# A nanobody interface with an Acidobacteriota helix-turn-helix protein

The starting design was a 116-residue nanobody (VHH), modelled with its three CDR loops and part of its framework against a helix-turn-helix domain-containing protein from an Acidobacteriota bacterium. The structures and effects on binding described here were computed, not measured, and are presumably reasonable guesses.

Target sequence, possibly one domain of the protein: MTGDEILTVAEVAVELRCSKAHVYNAIAGKVDGVCPLPAISMGRRKLVRRGALEQWKRMNECGGGAKMAHRQRSTPSDA

Starting binder sequence: QVQLQESGGGLVQAGGSLRLSCAASGNTDSLHYMGWYRQAPGKEREFVAGIIFDYPSYADSVKGRFTISRDNAKNTVYLQMNSLKPEDTAVYYCAARDARTGDSYWGQGTQVTVSS

The two are predicted to dock like this:
Amino acid sequence: MTGDEILTVAEVAVELRCSKAHVYNAIAGKVDGVCPLPAISMGRRKLVRRGALEQWKRMNECGGGAKMAHRQRSTPSDA
Amino acid sequence: QVQLQESGGGLVQAGGSLRLSCAASGNTDSLHYMGWYRQAPGKEREFVAGIIFDYPSYADSVKGRFTISRDNAKNTVYLQMNSLKPEDTAVYYCAARDARTGDSYWGQGTQVTVSS
Repeated sequence: MTGDEILTVAEVAVELRCSKAHVYNAIAGKVDGVCPLPAISMGRRKLVRRGALEQWKRMNECGGGAKMAHRQRSTPSDA
Repeated sequence: QVQLQESGGGLVQAGGSLRLSCAASGNTDSLHYMGWYRQAPGKEREFVAGIIFDYPSYADSVKGRFTISRDNAKNTVYLQMNSLKPEDTAVYYCAARDARTGDSYWGQGTQVTVSS
């Protein structure tokens, strides 16, 4: 039963095969072409619900996977 | 396709509140992500708050002061901005992303000015 398990930033980083810094940047909305990763703040800790992570992955698979460099809309622009 | 229309911006004194709205029209059935970004003069556009389904996200600079919410029946996202500071002065842009196509959409922006 995988429902709404809670993951730490370290666990998310392992699952995504990236650094903890990258996960924090995704939460902060600082990763180009990637929607912000929803997180729960528990004091100074950031925790991620499994449901949020799975929905966030789906958002990135459609338009944001490894191929998005060719089709990526840039960061929000004024023009 | 999709059009986004922001409203609710304006001039307010520090410590005050504003509520921004962003109404989506067109093919809105898959707009699973909607969010707010802002750009102050001379600065890069930055993330403010967003929501994927009912999972909200906030930039650290606004956490505890701003609340994002969504009315799916109206295809509208709201940003309640409390305890406003002069540093919050910017053009606020609504953004949405279609989960099926990956396309992103942007509104025209609404000015928020916080005077001291």

Numbering is sequential along each chain and follows no antibody scheme. In CDR2, binder I52 lay against target P38, W56 and M59, binder F53 against target Q55, and binder Y55 against target P38, R49, G51 and A52. In CDR1, binder Y33 covered target C35 and P36. In CDR3, binder R97 hydrogen-bonded to the backbone of target G33 and touched target C35 and M59, while binder A99 also met that methionine.

From the framework, binder F47 rested on target G29 and P36, and binder D60 formed a salt bridge with target K46. Binder K63 hydrogen-bonded to target S41, close to the like charge of target K46. All mutations were made in the binder, each on the running best, which at first was the starting design.

## CDR2 position 55 and the CDR3 loop

Per the model, Y55→V with R100→F (trial 1) probably lowered affinity greatly. The tyrosine had spanned target P38, R49, G51 and A52, whereas the arginine had only grazed target C62. The variant could not be placed reliably. A short, branched valine may have left much of the tyrosine's patch uncovered, although neither mutation was tested alone.

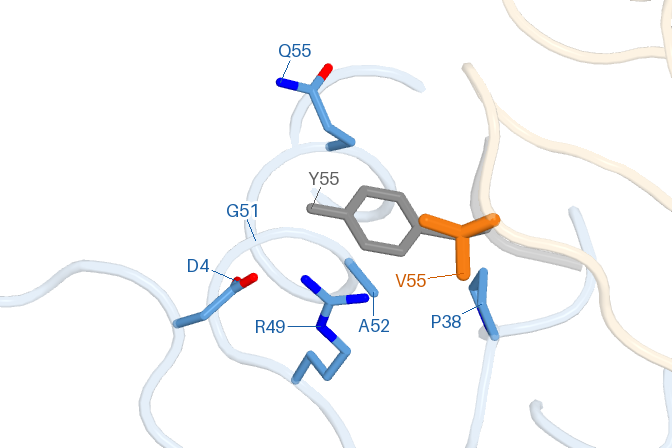
Y55→V is overlaid on the earlier pose, with the old side chain gray, the new one orange, and target residues including P38, R49, G51 and A52 blue. In every panel, a dashed line is a polar contact in that particular model; a bond that most other predictions lack is treated as absent in the text.

The Y55→L, A99→I variant (trial 2) was predicted to lose much of its affinity, and no dependable binding arrangement emerged. Leucine retained hydrophobic character but lacked the flat ring that had lain beside target P38 and G51. Isoleucine added bulk where alanine already touched target M59. Either change could have been responsible.

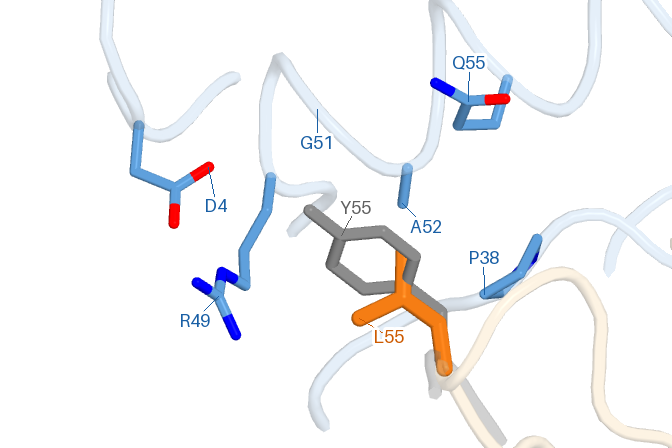
Y55→L is overlaid on the earlier pose beside target P38, R49, G51 and A52.

There was reason to expect that G102→D (trial 3) made binding weaker. Glycine had brushed target C62 and G63, and aspartate settled against the latter. That closer contact did not explain the loss, although a carboxylate without a charged partner may have been costly there.

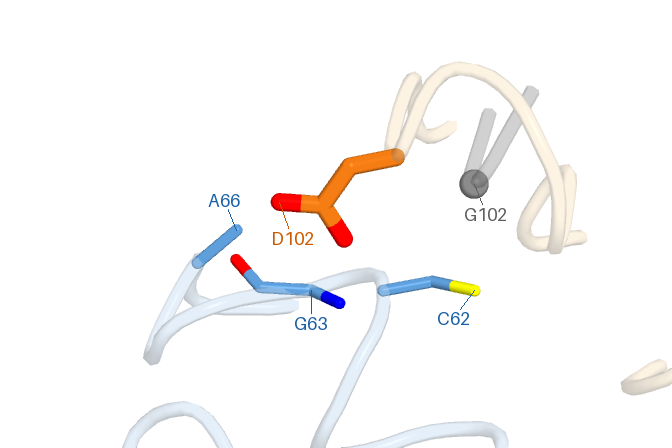
G102→D is shown with target C62, G63 and A66.

According to the model, R97→D (trial 4) probably lowered affinity sharply. Arginine had donated a hydrogen bond to the backbone of target G33 and lain along target C35 and M59. Aspartate, shorter and oppositely charged, presumably could replace neither the donor nor the reach, and the variant's position on the target was uncertain.

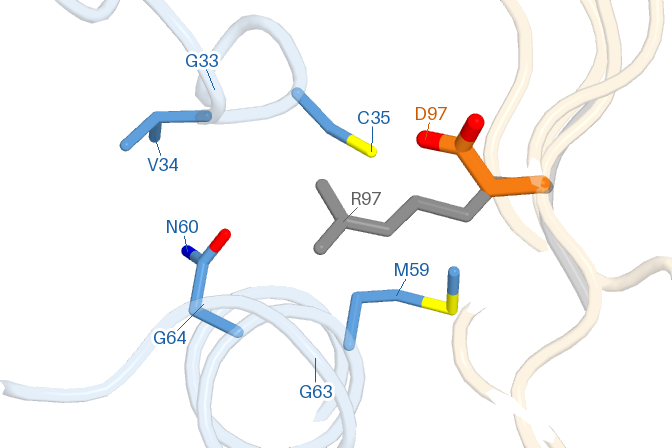
R97→D is overlaid on the earlier pose near target G33, C35 and M59.

## The hydrophobic patch around target C35, P38 and M59

The I52→W variant (trial 5) was computed to lose a great deal of affinity. Isoleucine had fitted against target P38, W56 and M59, but tryptophan yielded no trustworthy pose. Although the patch was hydrophobic, a rigid double ring was probably too large for it.

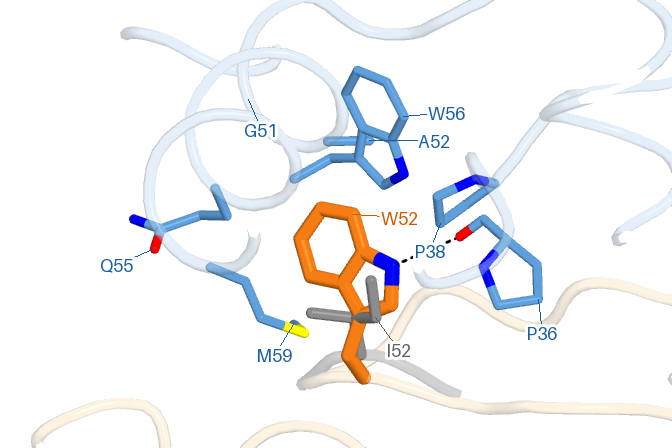
I52→W is shown among target P36, P38, W56 and M59.

There was reason to expect much weaker binding from I52→Y as well (trial 6). No reliable contacts replaced those of isoleucine with target P38, W56 and M59. Tyrosine was smaller than tryptophan, but still brought a ring, and also a polar hydroxyl, to a largely nonpolar site.

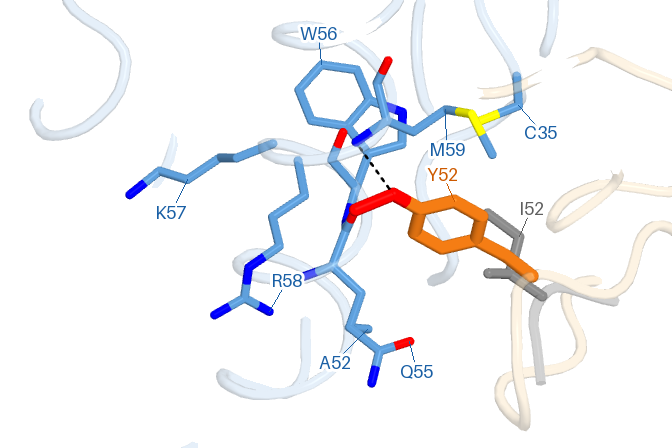
I52→Y is shown with target C35, Q55, W56 and M59.

Per the model, I52→F (trial 7) probably reduced affinity severely, again leaving the pose unresolved. Because phenylalanine had no hydroxyl, polarity alone could not account for the three aromatic results. Size or shape seemed the likelier obstacle, and the starting design remained the running best.

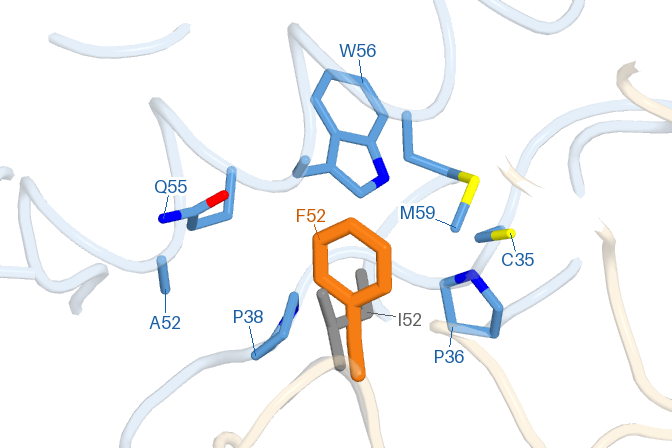
I52→F is shown among target C35, P38, W56 and M59.

The R97→K variant (trial 8) gained predicted affinity and became the running best. Lysine kept the hydrogen bond to the backbone of target G33 and the contact with target M59, but gave up target C35. Meanwhile, binder I52 picked up target C35 and Q55. The slimmer cation may have preserved the useful donor while letting CDR2 settle closer.

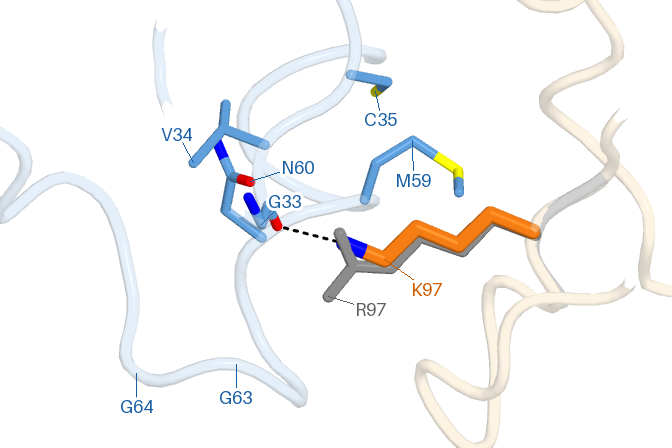
R97→K is shown with target G33, C35, M59 and N60.

Y33→D (trial 9) was expected to make binding far weaker. The tyrosine had covered target C35 and P36, and with aspartate the model could not settle on a pose. Aromatic rings often stack well on proline, so a small, charged side chain was plausibly a poor substitute.

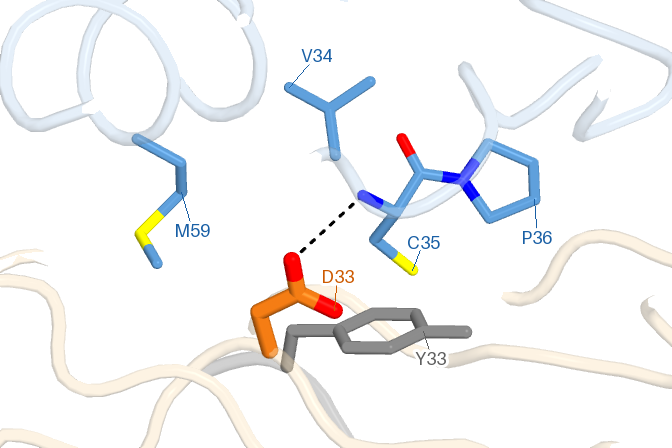
Y33→D is shown beside target V34, C35, P36 and M59.

In the model, Y33→R with I52→L (trial 10) probably lowered affinity greatly, and no credible complex resulted. The first mutation again exchanged the ring on target C35 and P36 for a charge. The second reshaped the side chain facing target C35, P38, Q55, W56 and M59. This trial alone could not apportion the loss.

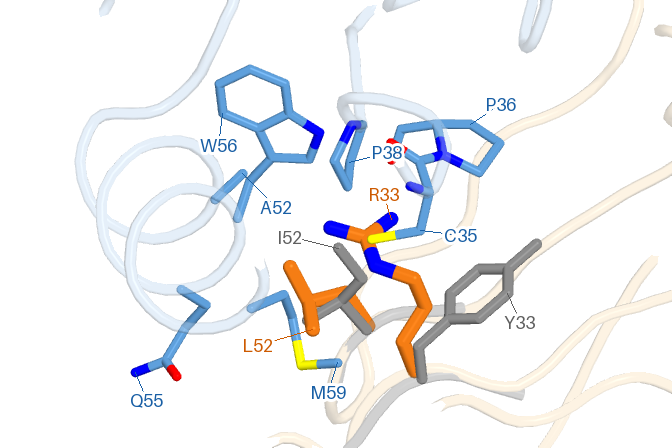
Y33→R and I52→L are overlaid on the earlier pose near target C35, P36, P38, W56 and M59.

## CDR2 along target P38 and Q55

The F53→H variant (trial 11) was predicted to keep about the same affinity and was not carried forward. Histidine lay against target Q55, as phenylalanine had, and added a hydrogen bond to it. That bond may have done little more than replace bonds to water.

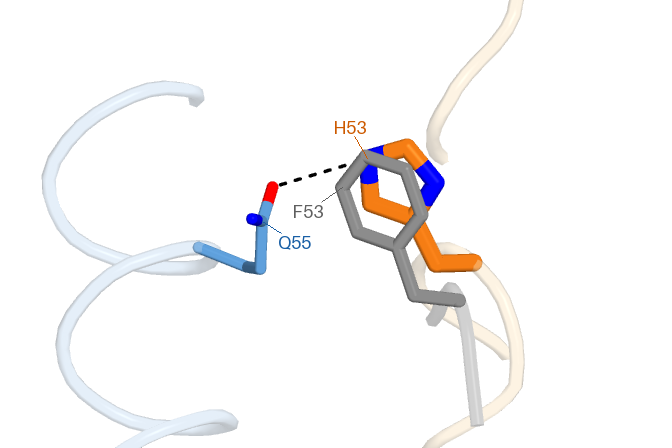
F53→H is shown with target Q55.

There was reason to expect that I52→L alone (trial 12) made binding stronger, and it joined R97→K in the running best. Leucine touched the same target residues as isoleucine (C35, P38, Q55, W56 and M59), while the binder shifted and its H32 lost contact with target M59. The contacts did not explain the gain, though branching farther from the backbone may have improved the fit. The result pointed to Y33→R as the main liability in trial 10.

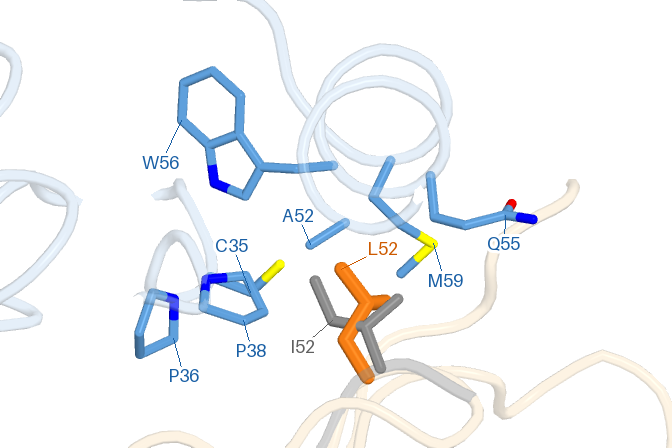
I52→L is shown among target C35, P38, Q55, W56 and M59.

Per the model, Y55→R (trial 13) probably lowered affinity steeply, leaving no dependable pose. The mutation removed the ring from target P38, G51 and A52 and introduced a positive charge where tyrosine had met target R49. Repulsion may have contributed, but loss of the ring was the feature shared with the valine and leucine variants.

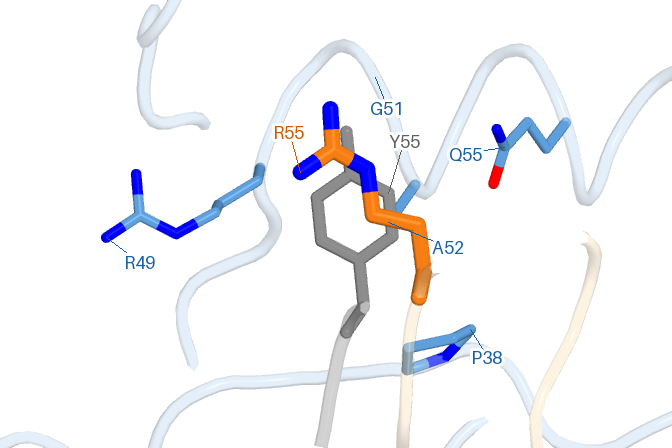
Y55→R is shown beside target P38, R49, G51 and A52.

The F53→S, S57→F variant (trial 14) lost predicted affinity. The new serine kept the contact with target Q55 and hydrogen-bonded to it. The new phenylalanine pressed on target P36, L37 and P38, which binder S57 had only skimmed. The binder moved, however, and its F47 left target G29. Added bulk may have displaced the framework, although the two mutations were not separated.

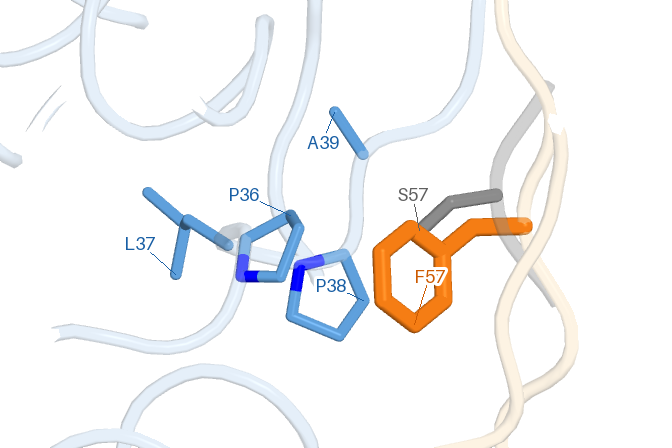
S57→F is shown with target P36, L37, P38 and A39.

## CDR2 and CDR3 around target Q55 to E61

There was reason to expect that F53→E with G102→K (trial 15) would not be reached before position 52 was revisited; the order was as follows.

Trial 15 made the single mutation L52→A, which was expected to make binding far weaker. Leucine had bridged target C35, P38, Q55, W56 and M59, and the alanine variant could not be positioned with confidence. A lone methyl group probably underfilled the site that the aromatic rings had seemed to overfill.

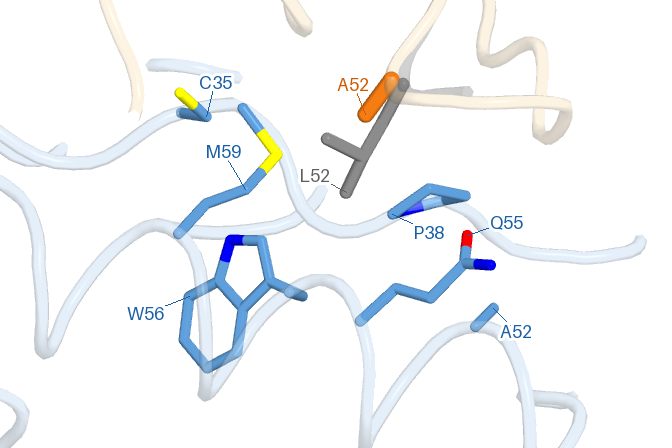
L52→A is shown among target C35, P38, Q55, W56 and M59.

According to the model, F53→E with G102→K, which was in fact trial 16, probably boosted affinity, and both mutations entered the running best. Glutamate maintained the contact with target Q55. In a shifted pose, lysine hydrogen-bonded to the backbone of target R58 and lay against target M59 and E61, where glycine had made no lasting contact. A cation plausibly suited the end of a helix near an acidic residue, but the gain could be assigned only to the pair.

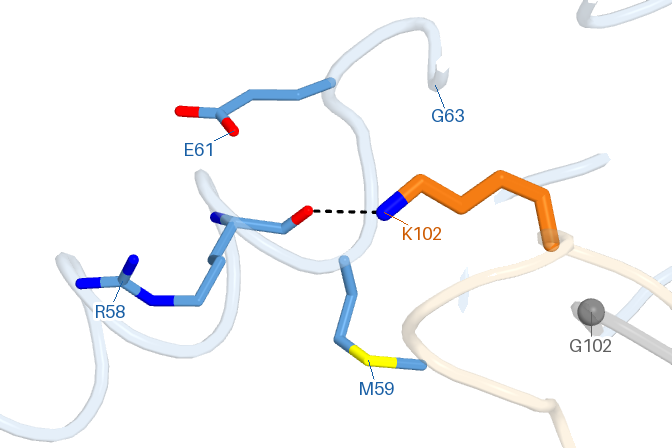
G102→K is shown with target R58, M59, E61 and G63.

The L52→I, K97→R variant (trial 17), which restored two starting residues, was computed to lose much of its affinity. Isoleucine met the same target residues as leucine. Arginine hydrogen-bonded to target N60 instead of the backbone of target G33 and touched target C35, M59 and M68, while binder K102 lost target M59. The larger cation may have disturbed CDR3, but the reversions were not tested separately here.

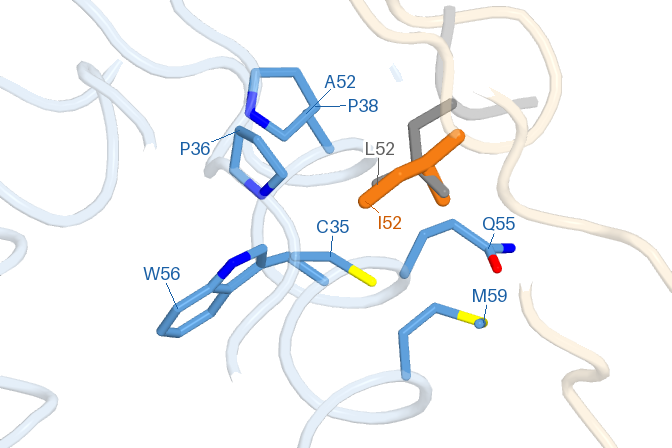
L52→I is shown among target P38, Q55, W56 and M59.

There was reason to expect that E53→G with K102→L (trial 18) made binding weaker. Glycine scarcely reached target Q55. Leucine touched target M59 and C62, but lacked lysine's hydrogen bond to target R58 and its contact with target E61. Binder H32 gained a hydrogen bond to target Q55 and contact with target M59, and binder Y55 reached target Q55, apparently without making up for the losses.

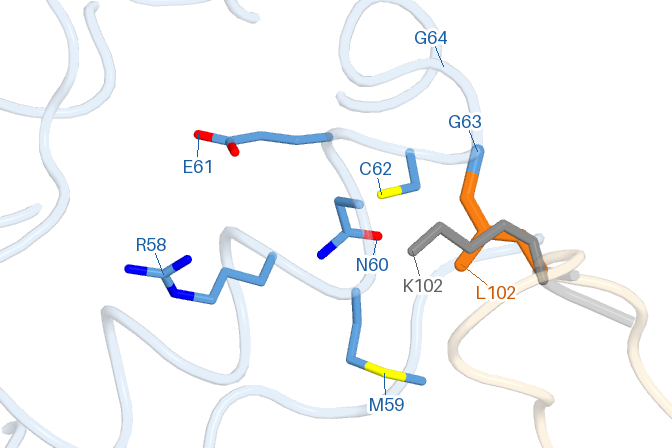
K102→L is shown with target R58, M59, E61 and C62.

## The interface as a whole

The best design overall came from trial 16 and carried I52→L, F53→E, R97→K and G102→K. It was predicted to bind far better than the starting design, with moderate confidence in the modelled interface.

Final binder sequence: QVQLQESGGGLVQAGGSLRLSCAASGNTDSLHYMGWYRQAPGKEREFVAGILEDYPSYADSVKGRFTISRDNAKNTVYLQMNSLKPEDTAVYYCAAKDARTKDSYWGQGTQVTVSS

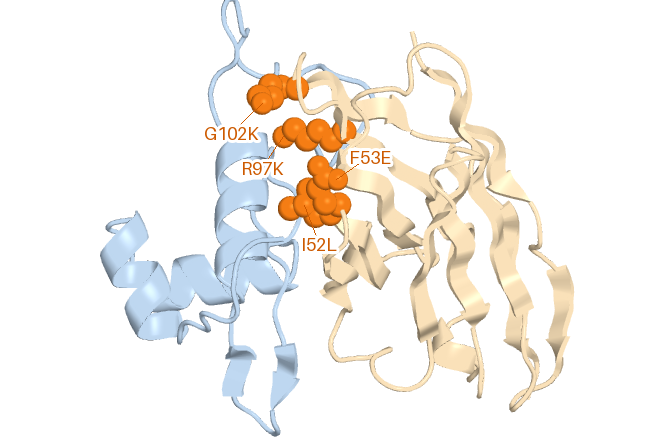
The final complex is shown with the target pale blue, the binder pale orange, and the side chains that differ from the start as orange spheres.

The predictions favored a medium-sized aliphatic side chain, preferably leucine, at binder position 52, facing target P38, W56 and M59. They favored keeping the flanking tyrosines, binder Y33 on target C35 and P36 and binder Y55 on target P38, R49, G51 and A52. In CDR3 they favored lysines that reached the target backbone, at position 97 and, when paired with binder E53, at position 102. Binder position 53 appeared more tolerant, with phenylalanine, histidine and glutamate all meeting target Q55. The framework contacts of binder F47, D60 and K63 persisted but were never tested by mutation.

The predictions disfavored aromatic rings or alanine at binder position 52, loss of the ring at 33 or 55, and aspartate at 97 or 102. Less certainly, they also disfavored bulk at 57. Overall, they favored a closely fitted hydrophobic center bordered by tyrosines and by long, flexible hydrogen-bond donors.